Client: The target is a CopG-type ribbon-helix-helix domain protein from a tailed phage (unclassified Caudoviricetes). Its sequence: MTGIRVYTLLTPGQKAELTALAAKLDRSVSYLIGRAIKDHIGGRARYSSAEATKKVFTRTDKETADRVKAVAAANSVHEWEVVNAAVETYLEAQN
The binder is a nanobody, and this is its starting sequence: DVQLQASGGGSVQAGGSLRLSCVASQNISFQDFAGWYRQVPGSQRERVALIYKDKSYYAGSVEGRFTISRDNAKNSIYLQMNNLKPEDSAVYYCRAPPSATYWGQGTQVTVSS

The predicted pose of the binder on its target:
Amino acid sequence: MTGIRVYTLLTPGQKAELTALAAKLDRSVSYLIGRAIKDHIGGRARYSSAEATKKVFTRTDKETADRVKAVAAANSVHEWEVVNAAVETYLEAQN
Amino acid sequence: DVQLQASGGGSVQAGGSLRLSCVASQNISFQDFAGWYRQVPGSQRERVALIYKDKSYYAGSVEGRFTISRDNAKNSIYLQMNNLKPEDSAVYYCRAPPSATYWGQGTQVTVSS
Repeated sequence: MTGIRVYTLLTPGQKAELTALAAKLDRSVSYLIGRAIKDHIGGRARYSSAEATKKVFTRTDKETADRVKAVAAANSVHEWEVVNAAVETYLEAQN
Repeated sequence: DVQLQASGGGSVQAGGSLRLSCVASQNISFQDFAGWYRQVPGSQRERVALIYKDKSYYAGSVEGRFTISRDNAKNSIYLQMNNLKPEDSAVYYCRAPPSATYWGQGTQVTVSS
């Protein structure tokens, strides 16, 4: 249980797709969110809060959590929106 | 080799209907997850409609107008699009389980006012 808790909000469709992928990979949704942050933060996805109602979280290291904060500040958005964009980019990369 | 083949696109006037079809080769299954996505040039791909297990999910912009369905015997999924609007114009893509190797070829839908 080492790490800093980071959350996001997902649309119902994002959550359904992420849950399906987690099941296919025999991993948790939390694990995949962690991978998304590490691998895809700062991508060129647009930040959007529309229909994002499903709260989910992960735990990550301080360096990664600090990167989320820095990207959020640089783009004038909430941290959860940075994570949402990273998840979206991750799901597109799997496709 | 084409693994997913989307068809049924075309040009229609606003208020019209189209039905898209996607047939998967026998090595691809729509059993667990299937979905329709769309993309306008210069934009990211948008989720339109998904089936995961027994539930369907729709983008808010299409809910009530579009219906996704699945026919396992034909290894196919469909998208019934009613009351089409100009903002529905896009290339539509179908998907099997999340994997880059199952990315279907798109079909163009153009809705004129």
Where on the target does it sit?

Consultant: Mostly on a helix running from the target's P12 to K24, with E88, L91 and E92 on a second helix and Q94 and N95 at the tail end. Loop residues R44 to R46 and E51 lie at the edge. The surface mixes small residues (G13, A16, A20) with charges (E17, K24, E88). Residue numbers simply count along each chain, not by an antibody scheme. None of this has been tested at the bench: the structures and the effects of every mutation are computed.

Client: And what does the binder put there?

Consultant: In CDR1, F33 packs against the target's E17 and A20. In CDR2, L50 covers G13, Y52 covers T19 and A20, and Y57 covers P12 and A16. From the framework, R47 packs on G13 and Q14 and forms salt bridges with E17 and E88, Y37 hydrogen-bonds to E17, W103 packs on N95, and G60 uses its backbone to hydrogen-bond to E51. In CDR3, R95 hydrogen-bonds to N95, P97 packs on K24, and P98 on L21.

Client: Take a mutant with L50->F and Y57->T in CDR2 and P98->A in CDR3. The old residues cover the target's G13, P12 with A16, and L21 respectively. Would you expect these mutations to destabilise the complex?

Consultant: Yes, strongly, according to the prediction, so the starting design stays the best. The mutant has no reliably placed interface, so its new contacts can't be read. One likely cost is that threonine and alanine offer less surface than tyrosine and proline, though the three mutations can't be separated.

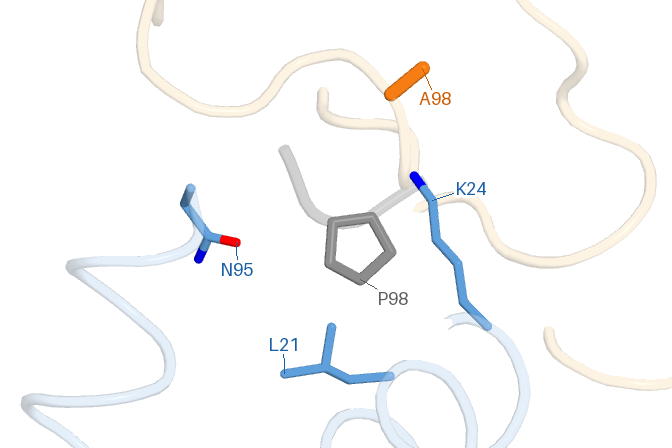
P98->A near the target's L21, K24 and N95, with the old side chain gray, the new one orange and the target's residues blue; the variant is laid onto the earlier design's pose. Here and below, any dashes link polar atoms that lie close in one sampled model; the text follows the consensus of the predictions, so the two can differ.

Client: Next, Y52->D in CDR2 with S99->D and A100->S in CDR3. Y52 packs on the target's T19 and A20, S99 only grazes K24, Q94 and N95, and A100 just reaches N95. Does this mutant undermine what the best design so far already does well?

Consultant: Yes, badly: predicted binding drops a long way, and the mutant is dropped. Its pose is too uncertain to give new contacts. Perhaps the trouble is at 52, where a small charged side chain replaces a broad aromatic one against alanine.

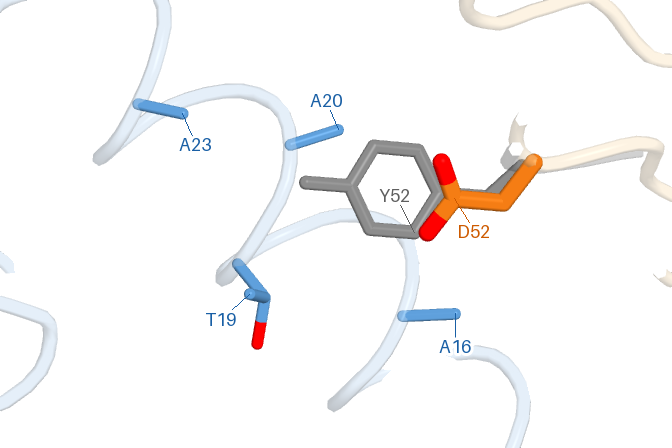
Y52->D beside the target's A16, T19, A20 and A23, with the variant laid onto the earlier design's pose.

Client: I only have budget for variants that improve binding. Do Y52->R and Y57->R, both in CDR2, qualify together? Y52 sits on the target's T19 and A20, Y57 on P12 and A16.

Consultant: They don't; binding is predicted to go down by a wide margin, and the best design so far is unchanged. The modelling doesn't settle on where either arginine goes. Arginine is long enough to reach, but its charge probably finds little to pair with among these small, mostly nonpolar target residues.

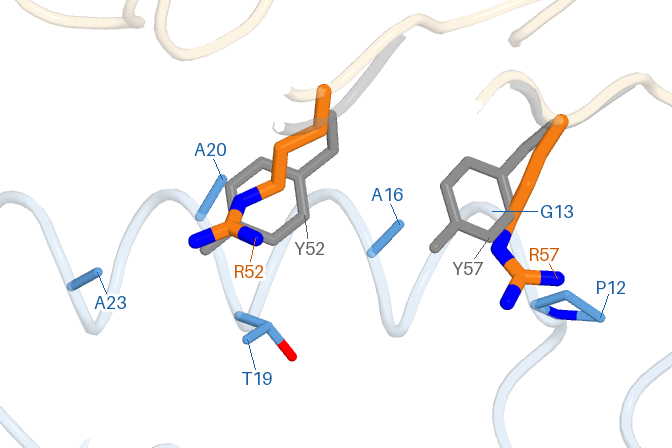
Y52->R and Y57->R by the target's P12, G13, A16, T19, A20 and A23, with the variant laid onto the earlier design's pose.

Client: Now Y52->D again, with P97->I and A100->S in CDR3. Y52 packs on the target's T19 and A20, P97 on K24, and A100 lightly meets N95. Is binding to the target going down?

Consultant: Yes, it is expected to go down, and heavily, so nothing is carried forward. Once more there is no dependable pose to read. Y52->D and A100->S also appear together in the earlier losing mutant, and an aspartate on the alanine patch remains a plausible culprit. P97->I can't be judged from this company.

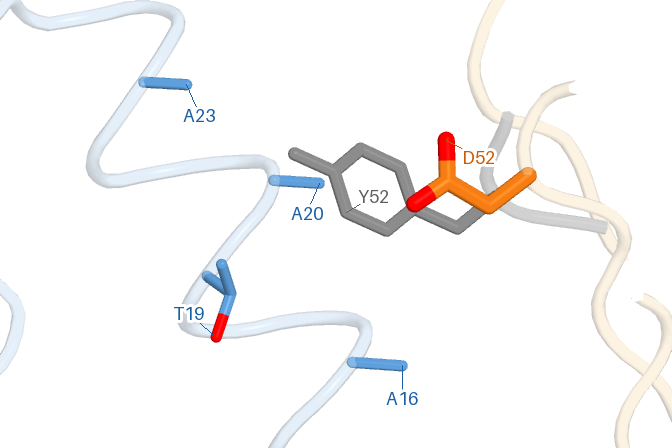
Y52->D beside the target's A16, T19, A20 and A23, from the mutant that also carries P97->I and A100->S, laid onto the earlier design's pose.

Client: Say whether P97->I with T101->A raises binding. Both are in CDR3; P97 packs on the target's K24, and T101 has no lasting contact.

Consultant: It does, by prediction, and this mutant becomes the best design so far. I97 now packs on the target's E17 and A20, A101 lightly meets Q94 and N95, and the unchanged P98 packs on K24. Isoleucine is a bulky nonpolar side chain, which probably suits A20, but the pair of mutations shares the credit.

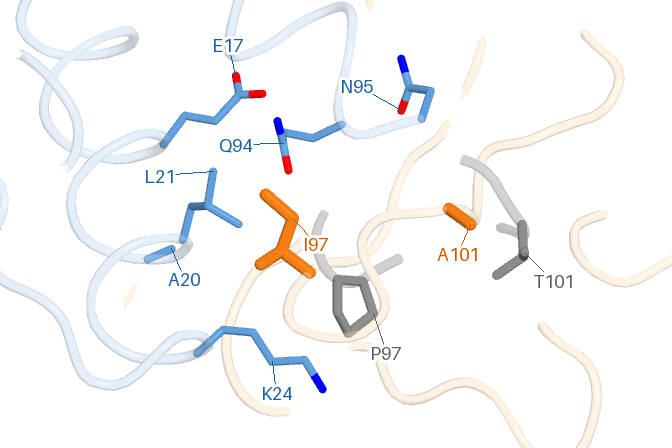
P97->I and T101->A near the target's E17, A20, L21, K24, Q94 and N95.

Client: Back in CDR2, would Y52->N with Y58->W destabilise the complex? Y52 packs on the target's T19 and A20, while Y58 is only loosely near E51.

Consultant: Yes, the complex is predicted to be much less stable, and the best design so far holds its place. Neither new side chain can be placed with confidence. Asparagine is smaller and more polar than tyrosine, which may cost the cover over A20; the effect of W58 can't be told apart.

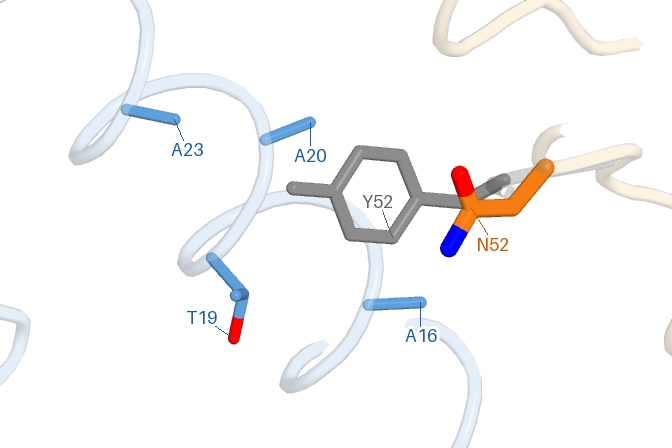
Y52->N beside the target's A16, T19, A20 and A23, with the variant laid onto the earlier design's pose.

Client: What about F33->R in CDR1, L50->Q in CDR2 and R95->N in CDR3? F33 packs on the target's E17 and A20, and L50 on G13. In the best design so far, R95 has a salt bridge with E17, and its side chain hydrogen-bonds to the backbone of L91. Does this mutant undermine that?

Consultant: Yes, severely, on the predictions, and it goes no further. The mutant's interface is unresolved. Asparagine carries no charge, so it can't replace R95's salt bridge with E17, which is one likely loss among three changes.

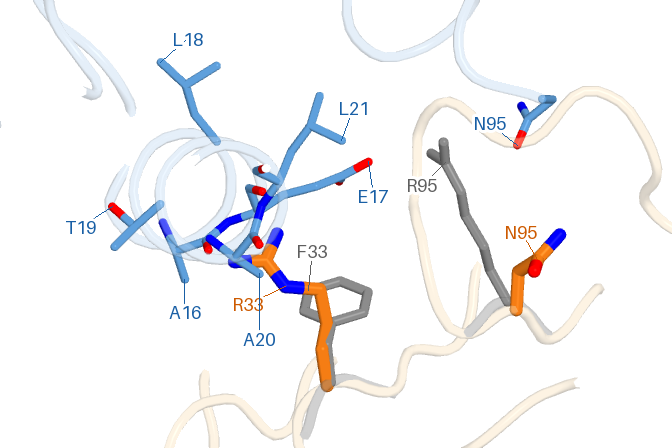
F33->R and R95->N around the target's A16, E17, L18, T19, A20, L21 and N95, with the variant laid onto the earlier design's pose.

Client: With money only for improvements, do S99->N, A101->L and Y102->W qualify? All three are in CDR3. S99 and Y102 have no steady contact, and A101 lightly meets the target's Q94 and N95.

Consultant: They qualify; predicted binding goes up, and all three join the best design so far. L101 now packs on the target's N95, W102 brushes the same residue, and N99 comes near K24. Larger side chains at 101 and 102 probably cover more of the target's tail, though no single mutation can be credited.

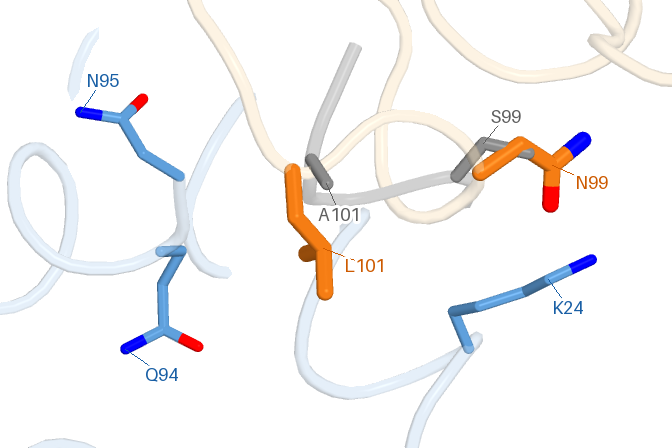
S99->N and A101->L near the target's K24, Q94 and N95.

Client: If F33->K in CDR1 joins L101->S in CDR3, is binding going down? F33 packs on the target's E17 and A20, L101 on N95.

Consultant: Yes, a large drop is predicted, and the best design so far stands. No trustworthy new contacts come out of it. Lysine could in principle attract E17, but it lacks the aromatic ring that F33 lays on A20, and that may matter more. L101->S also trades a greasy side chain for a small polar one.

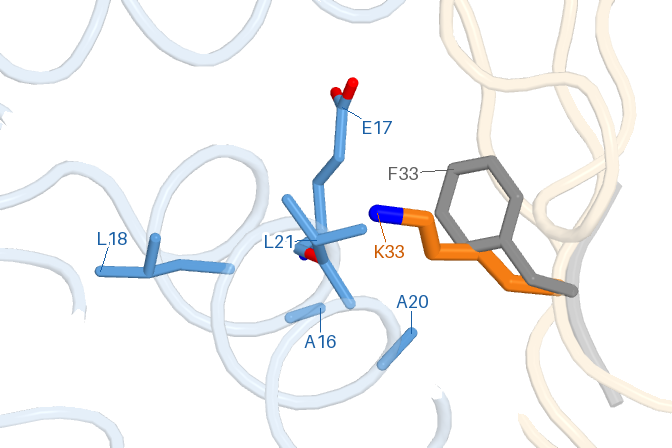
F33->K near the target's A16, E17, L18, A20 and L21, with the variant laid onto the earlier design's pose.

Client: Say whether Q31->D in CDR1, with P98->I and L101->A in CDR3, raises binding. Q31 touches nothing on the target, P98 packs on K24, and L101 on N95.

Consultant: It doesn't; predicted binding is about flat, so the best design so far is kept as it is. D31 still touches nothing. I98 makes a backbone hydrogen bond to the target's K24, while A101 packs on Q94 and hydrogen-bonds to N95 through its backbone. F33 gains A16, but W103 loses E92. These gains and losses may roughly cancel.

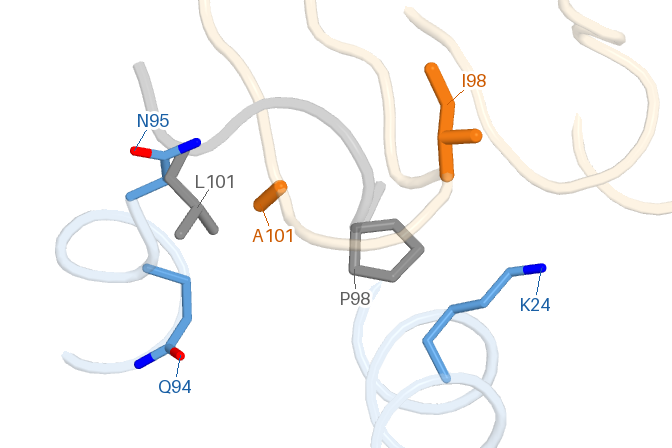
P98->I and L101->A near the target's K24, Q94 and N95, with the old binder laid onto the new pose.

Client: Would Y57->K in CDR2, with R95->Y and I97->T in CDR3, destabilise the complex? Y57 packs on the target's P12 and A16, and I97 on E17 and L21. R95 has its salt bridge with E17, and its side chain hydrogen-bonds to the backbone of L91 and Q94.

Consultant: Yes, very markedly, by prediction, and none of the three is kept. The new side chains have no settled positions. Tyrosine at 95 can still hydrogen-bond but has no positive charge for E17, a probable weakness, with the other two changes possibly adding to it.

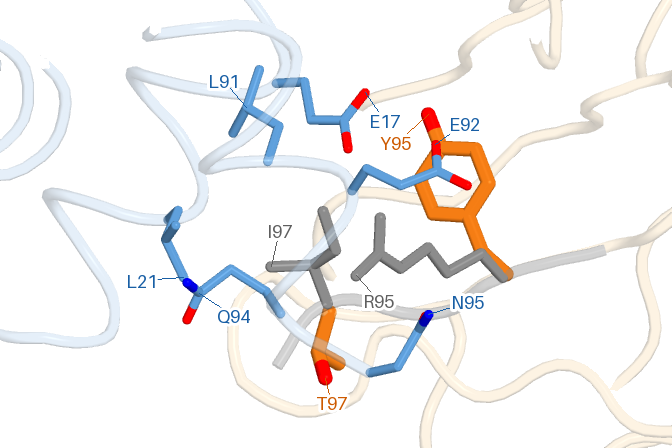
R95->Y and I97->T near the target's E17, L21, L91, E92, Q94 and N95, with the variant laid onto the earlier design's pose.

Client: Staying in CDR3, does I97->F with L101->D undermine the best design so far? I97 packs on the target's E17 and L21, L101 on N95.

Consultant: Yes, predicted binding falls far below it, and the mutant is set aside. The model gives no firm pose. Aspartate swaps a greasy contact for a charge, which is a likely problem. Phenylalanine stays nonpolar but is bulkier than isoleucine, and its share of the loss is unclear.

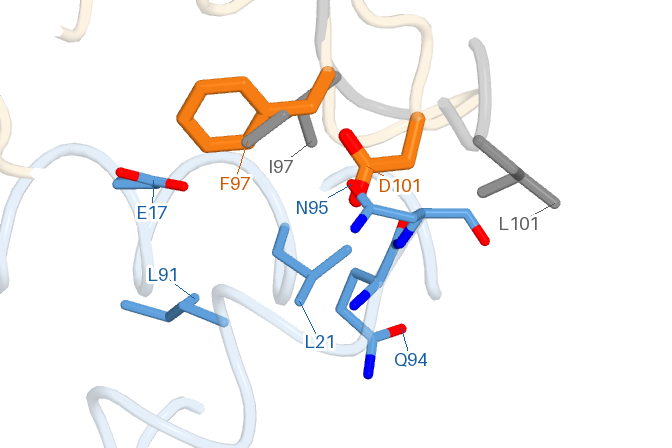
I97->F and L101->D near the target's E17, L21, L91, Q94 and N95, with the variant laid onto the earlier design's pose.

Client: Does A34->L in CDR1, with P98->I and L101->A in CDR3, qualify for my budget? A34 has no steady contact, P98 packs on the target's K24, and L101 on N95.

Consultant: It qualifies; binding is predicted to improve, and all three mutations enter the best design so far. L34 still doesn't touch the target. I98 hydrogen-bonds to K24 through its backbone, A101 packs on Q94, and F33 gains A16. Yet Y52 loses A16 and T19, and W103 loses E92, so the contacts don't explain the gain. The CDR3 pair also appears in the flat mutant with Q31->D, so the difference lies in having L34 rather than D31, by a route the contacts don't show.

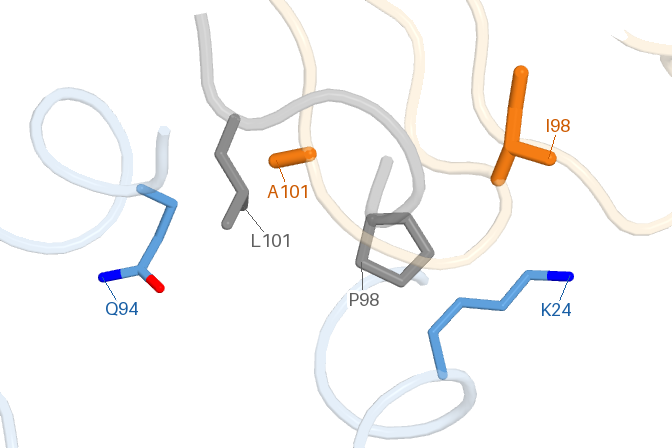
P98->I and L101->A near the target's K24 and Q94, with the old binder laid onto the new pose.

Client: Now Y52->L in CDR2, with I98->Y and A101->L in CDR3. Y52 packs on the target's A20, I98 has its backbone bond to K24, and A101 packs on Q94. Does binding go down?

Consultant: Yes, steeply, on the predictions, and the best design so far remains. L52 packs on the target's A16, L101 moves to L21, and Y98 touches nothing. Y37, R47 and L50 all gain packing on E17, but F33 loses A16, E17 and A20 entirely. Losing that aromatic contact is a plausible reason the gains don't pay.

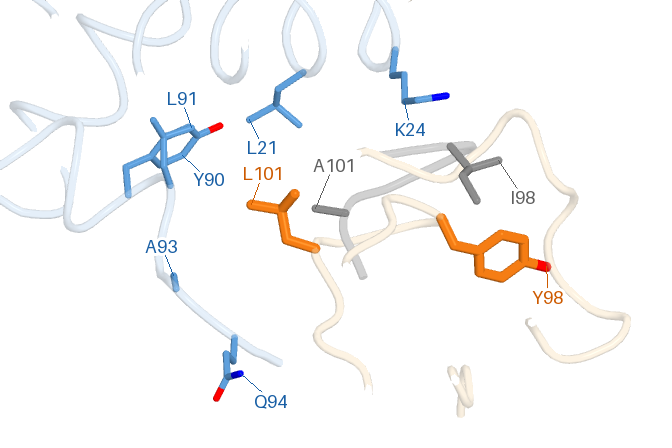
I98->Y and A101->L near the target's L21, K24, Y90, L91, A93 and Q94.

Client: Say whether F33->K in CDR1, with I97->W and I98->D in CDR3, raises binding. F33 packs on the target's A16, E17 and A20, I97 on A20, L21 and K24, and I98 keeps its backbone bond to K24.

Consultant: It doesn't; it is predicted to lower binding greatly, so nothing changes in the best design so far. No new contact can be assigned. Aspartate might have suited K24 by charge, but any such benefit doesn't rescue the mutant. Giving up the ring at 33 is again a likely cost.

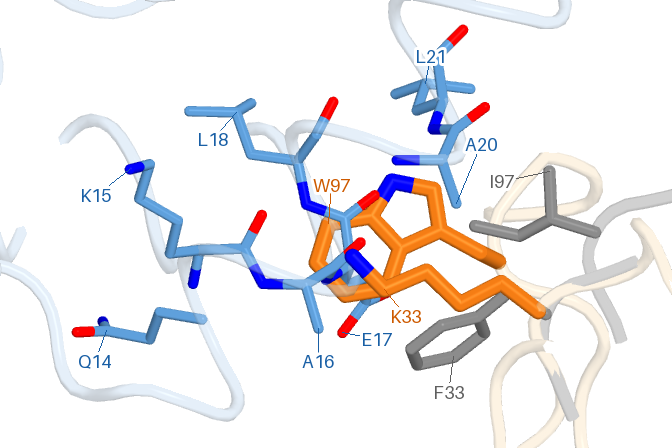
F33->K and I97->W near the target's Q14, K15, A16, E17, L18, A20 and L21, with the variant laid onto the earlier design's pose.

Client: Would D32->W in CDR1, with R95->Y and W102->Q in CDR3, destabilise the complex? D32 has a salt bridge with the target's K24, and R95 has one with E17 plus side-chain hydrogen bonds to the backbone of L91 and Q94. W102 packs on N95.

Consultant: Yes, a severe loss of stability is predicted, and the mutant is discarded. Its pose can't be trusted in detail. Neither tryptophan nor tyrosine carries a charge, so both salt bridges probably go at once.

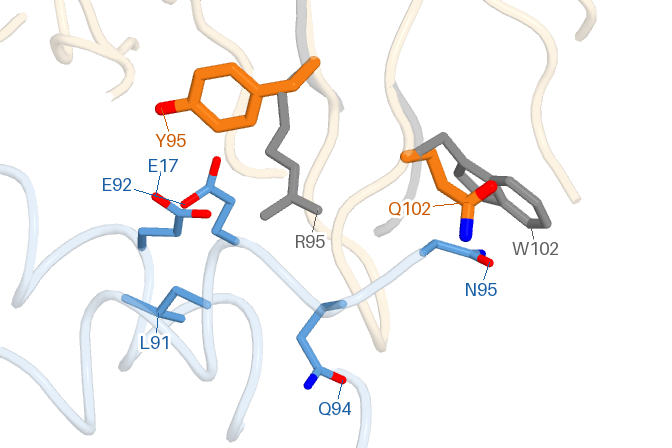
R95->Y and W102->Q near the target's E17, L91, E92, Q94 and N95, with the variant laid onto the earlier design's pose.

Client: F33->Y in CDR1 looks mild, but it comes with Y52->A in CDR2 and I97->N in CDR3. F33 packs on the target's A16, E17 and A20, Y52 on A20, and I97 on A20, L21 and K24. Does this undermine the best design so far?

Consultant: Yes, by a large predicted margin, and the best design so far is retained. The new interface is not resolved. Tyrosine keeps a ring at 33, so the likelier losses are the ring at 52 and the greasy side chain at 97, both of which help cover A20.

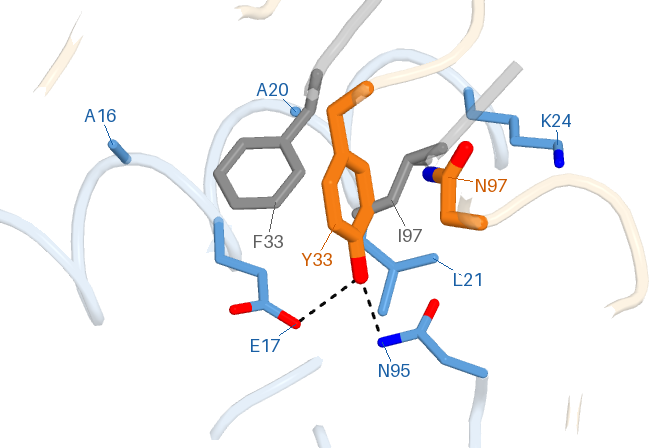
F33->Y and I97->N near the target's A16, E17, A20, L21, K24 and N95.

Client: Do D32->K in CDR1 and Y52->G in CDR2 qualify as an improvement? D32 has its salt bridge with the target's K24, and Y52 packs on A20.

Consultant: They don't; binding is predicted to fall heavily, and neither mutation is adopted. No dependable contacts emerge. Lysine facing the target's K24 puts two positive charges together, which should repel, while glycine has no side chain to cover A20.

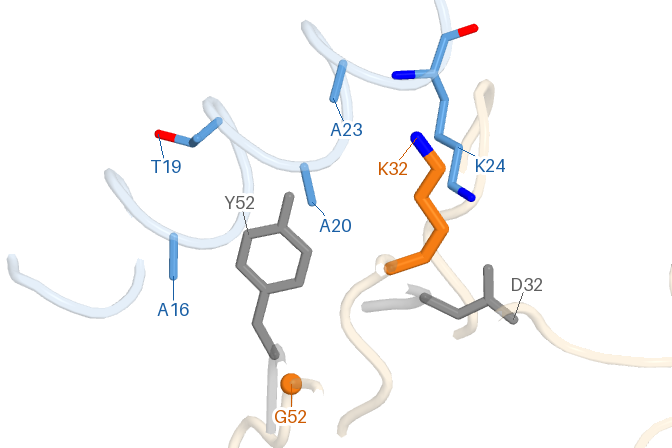
D32->K and Y52->G near the target's A16, T19, A20, A23 and K24, with the variant laid onto the earlier design's pose.

Client: And D32->F with F33->K in CDR1, plus Y52->L in CDR2? D32 pairs with the target's K24, F33 packs on A16, E17 and A20, and Y52 on A20. Is binding going down?

Consultant: Yes, far down, by prediction, and the best design so far is untouched. The mutant's contacts stay undetermined. Phenylalanine can't form D32's salt bridge with K24, a likely loss alongside the rings at 33 and 52.

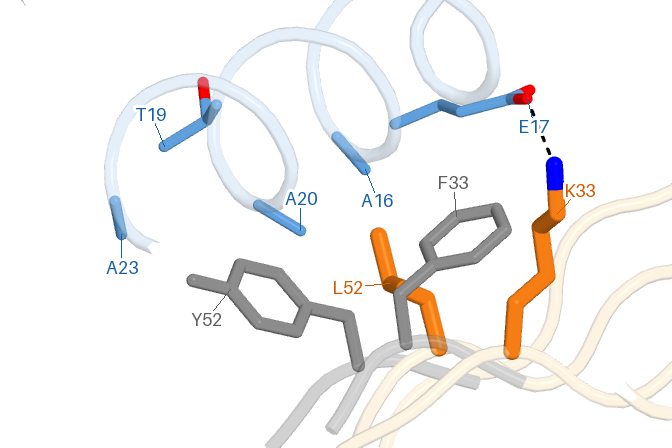
F33->K and Y52->L near the target's A16, E17, T19, A20 and A23.

Client: Then which design ends up best overall?

Consultant: The mutant that brought in A34->L, P98->I and L101->A. Against the start it carries A34->L, P97->I, P98->I, S99->N, T101->A and Y102->W, and it is predicted to be far better, with moderate confidence in its interface. Its sequence: DVQLQASGGGSVQAGGSLRLSCVASQNISFQDFLGWYRQVPGSQRERVALIYKDKSYYAGSVEGRFTISRDNAKNSIYLQMNNLKPEDSAVYYCRAIINAAWWGQGTQVTVSS

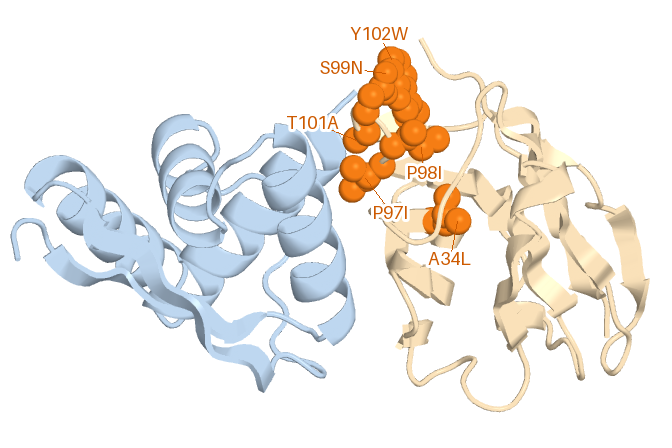
The whole final complex, with the target pale blue, the binder pale orange, and the side chains that differ from the start as orange spheres.

Client: So what does this target want from a binder?

Consultant: The predictions favor aromatic side chains over the small residues of the target's first helix: F33 on A16 and A20, Y52 on A20, and Y57 on P12 and A16. Every mutant that changes one of these is predicted to be far worse, whether the replacement is charged, polar or small, or leucine at 52. L50 on G13 also looks best left alone.

They also favor matched charges: R95 opposite the target's E17, and D32 opposite K24. R47 bridges E17 and E88, but no mutant tests it.

In CDR3, isoleucine is the favored choice at 97; threonine, asparagine, phenylalanine and tryptophan all appear only in losing mutants. Position 98 accepts isoleucine, 101 accepts alanine or leucine in some backgrounds, and tryptophan at 102 comes in with a gain. L34 seems to help without touching the target.

Avoid putting charged or polar groups on the alanine patch, removing the charge at 32 or 95, or placing serine or aspartate at 101. Since mutations always come in groups, these are leanings about positions, not proven effects of single mutations.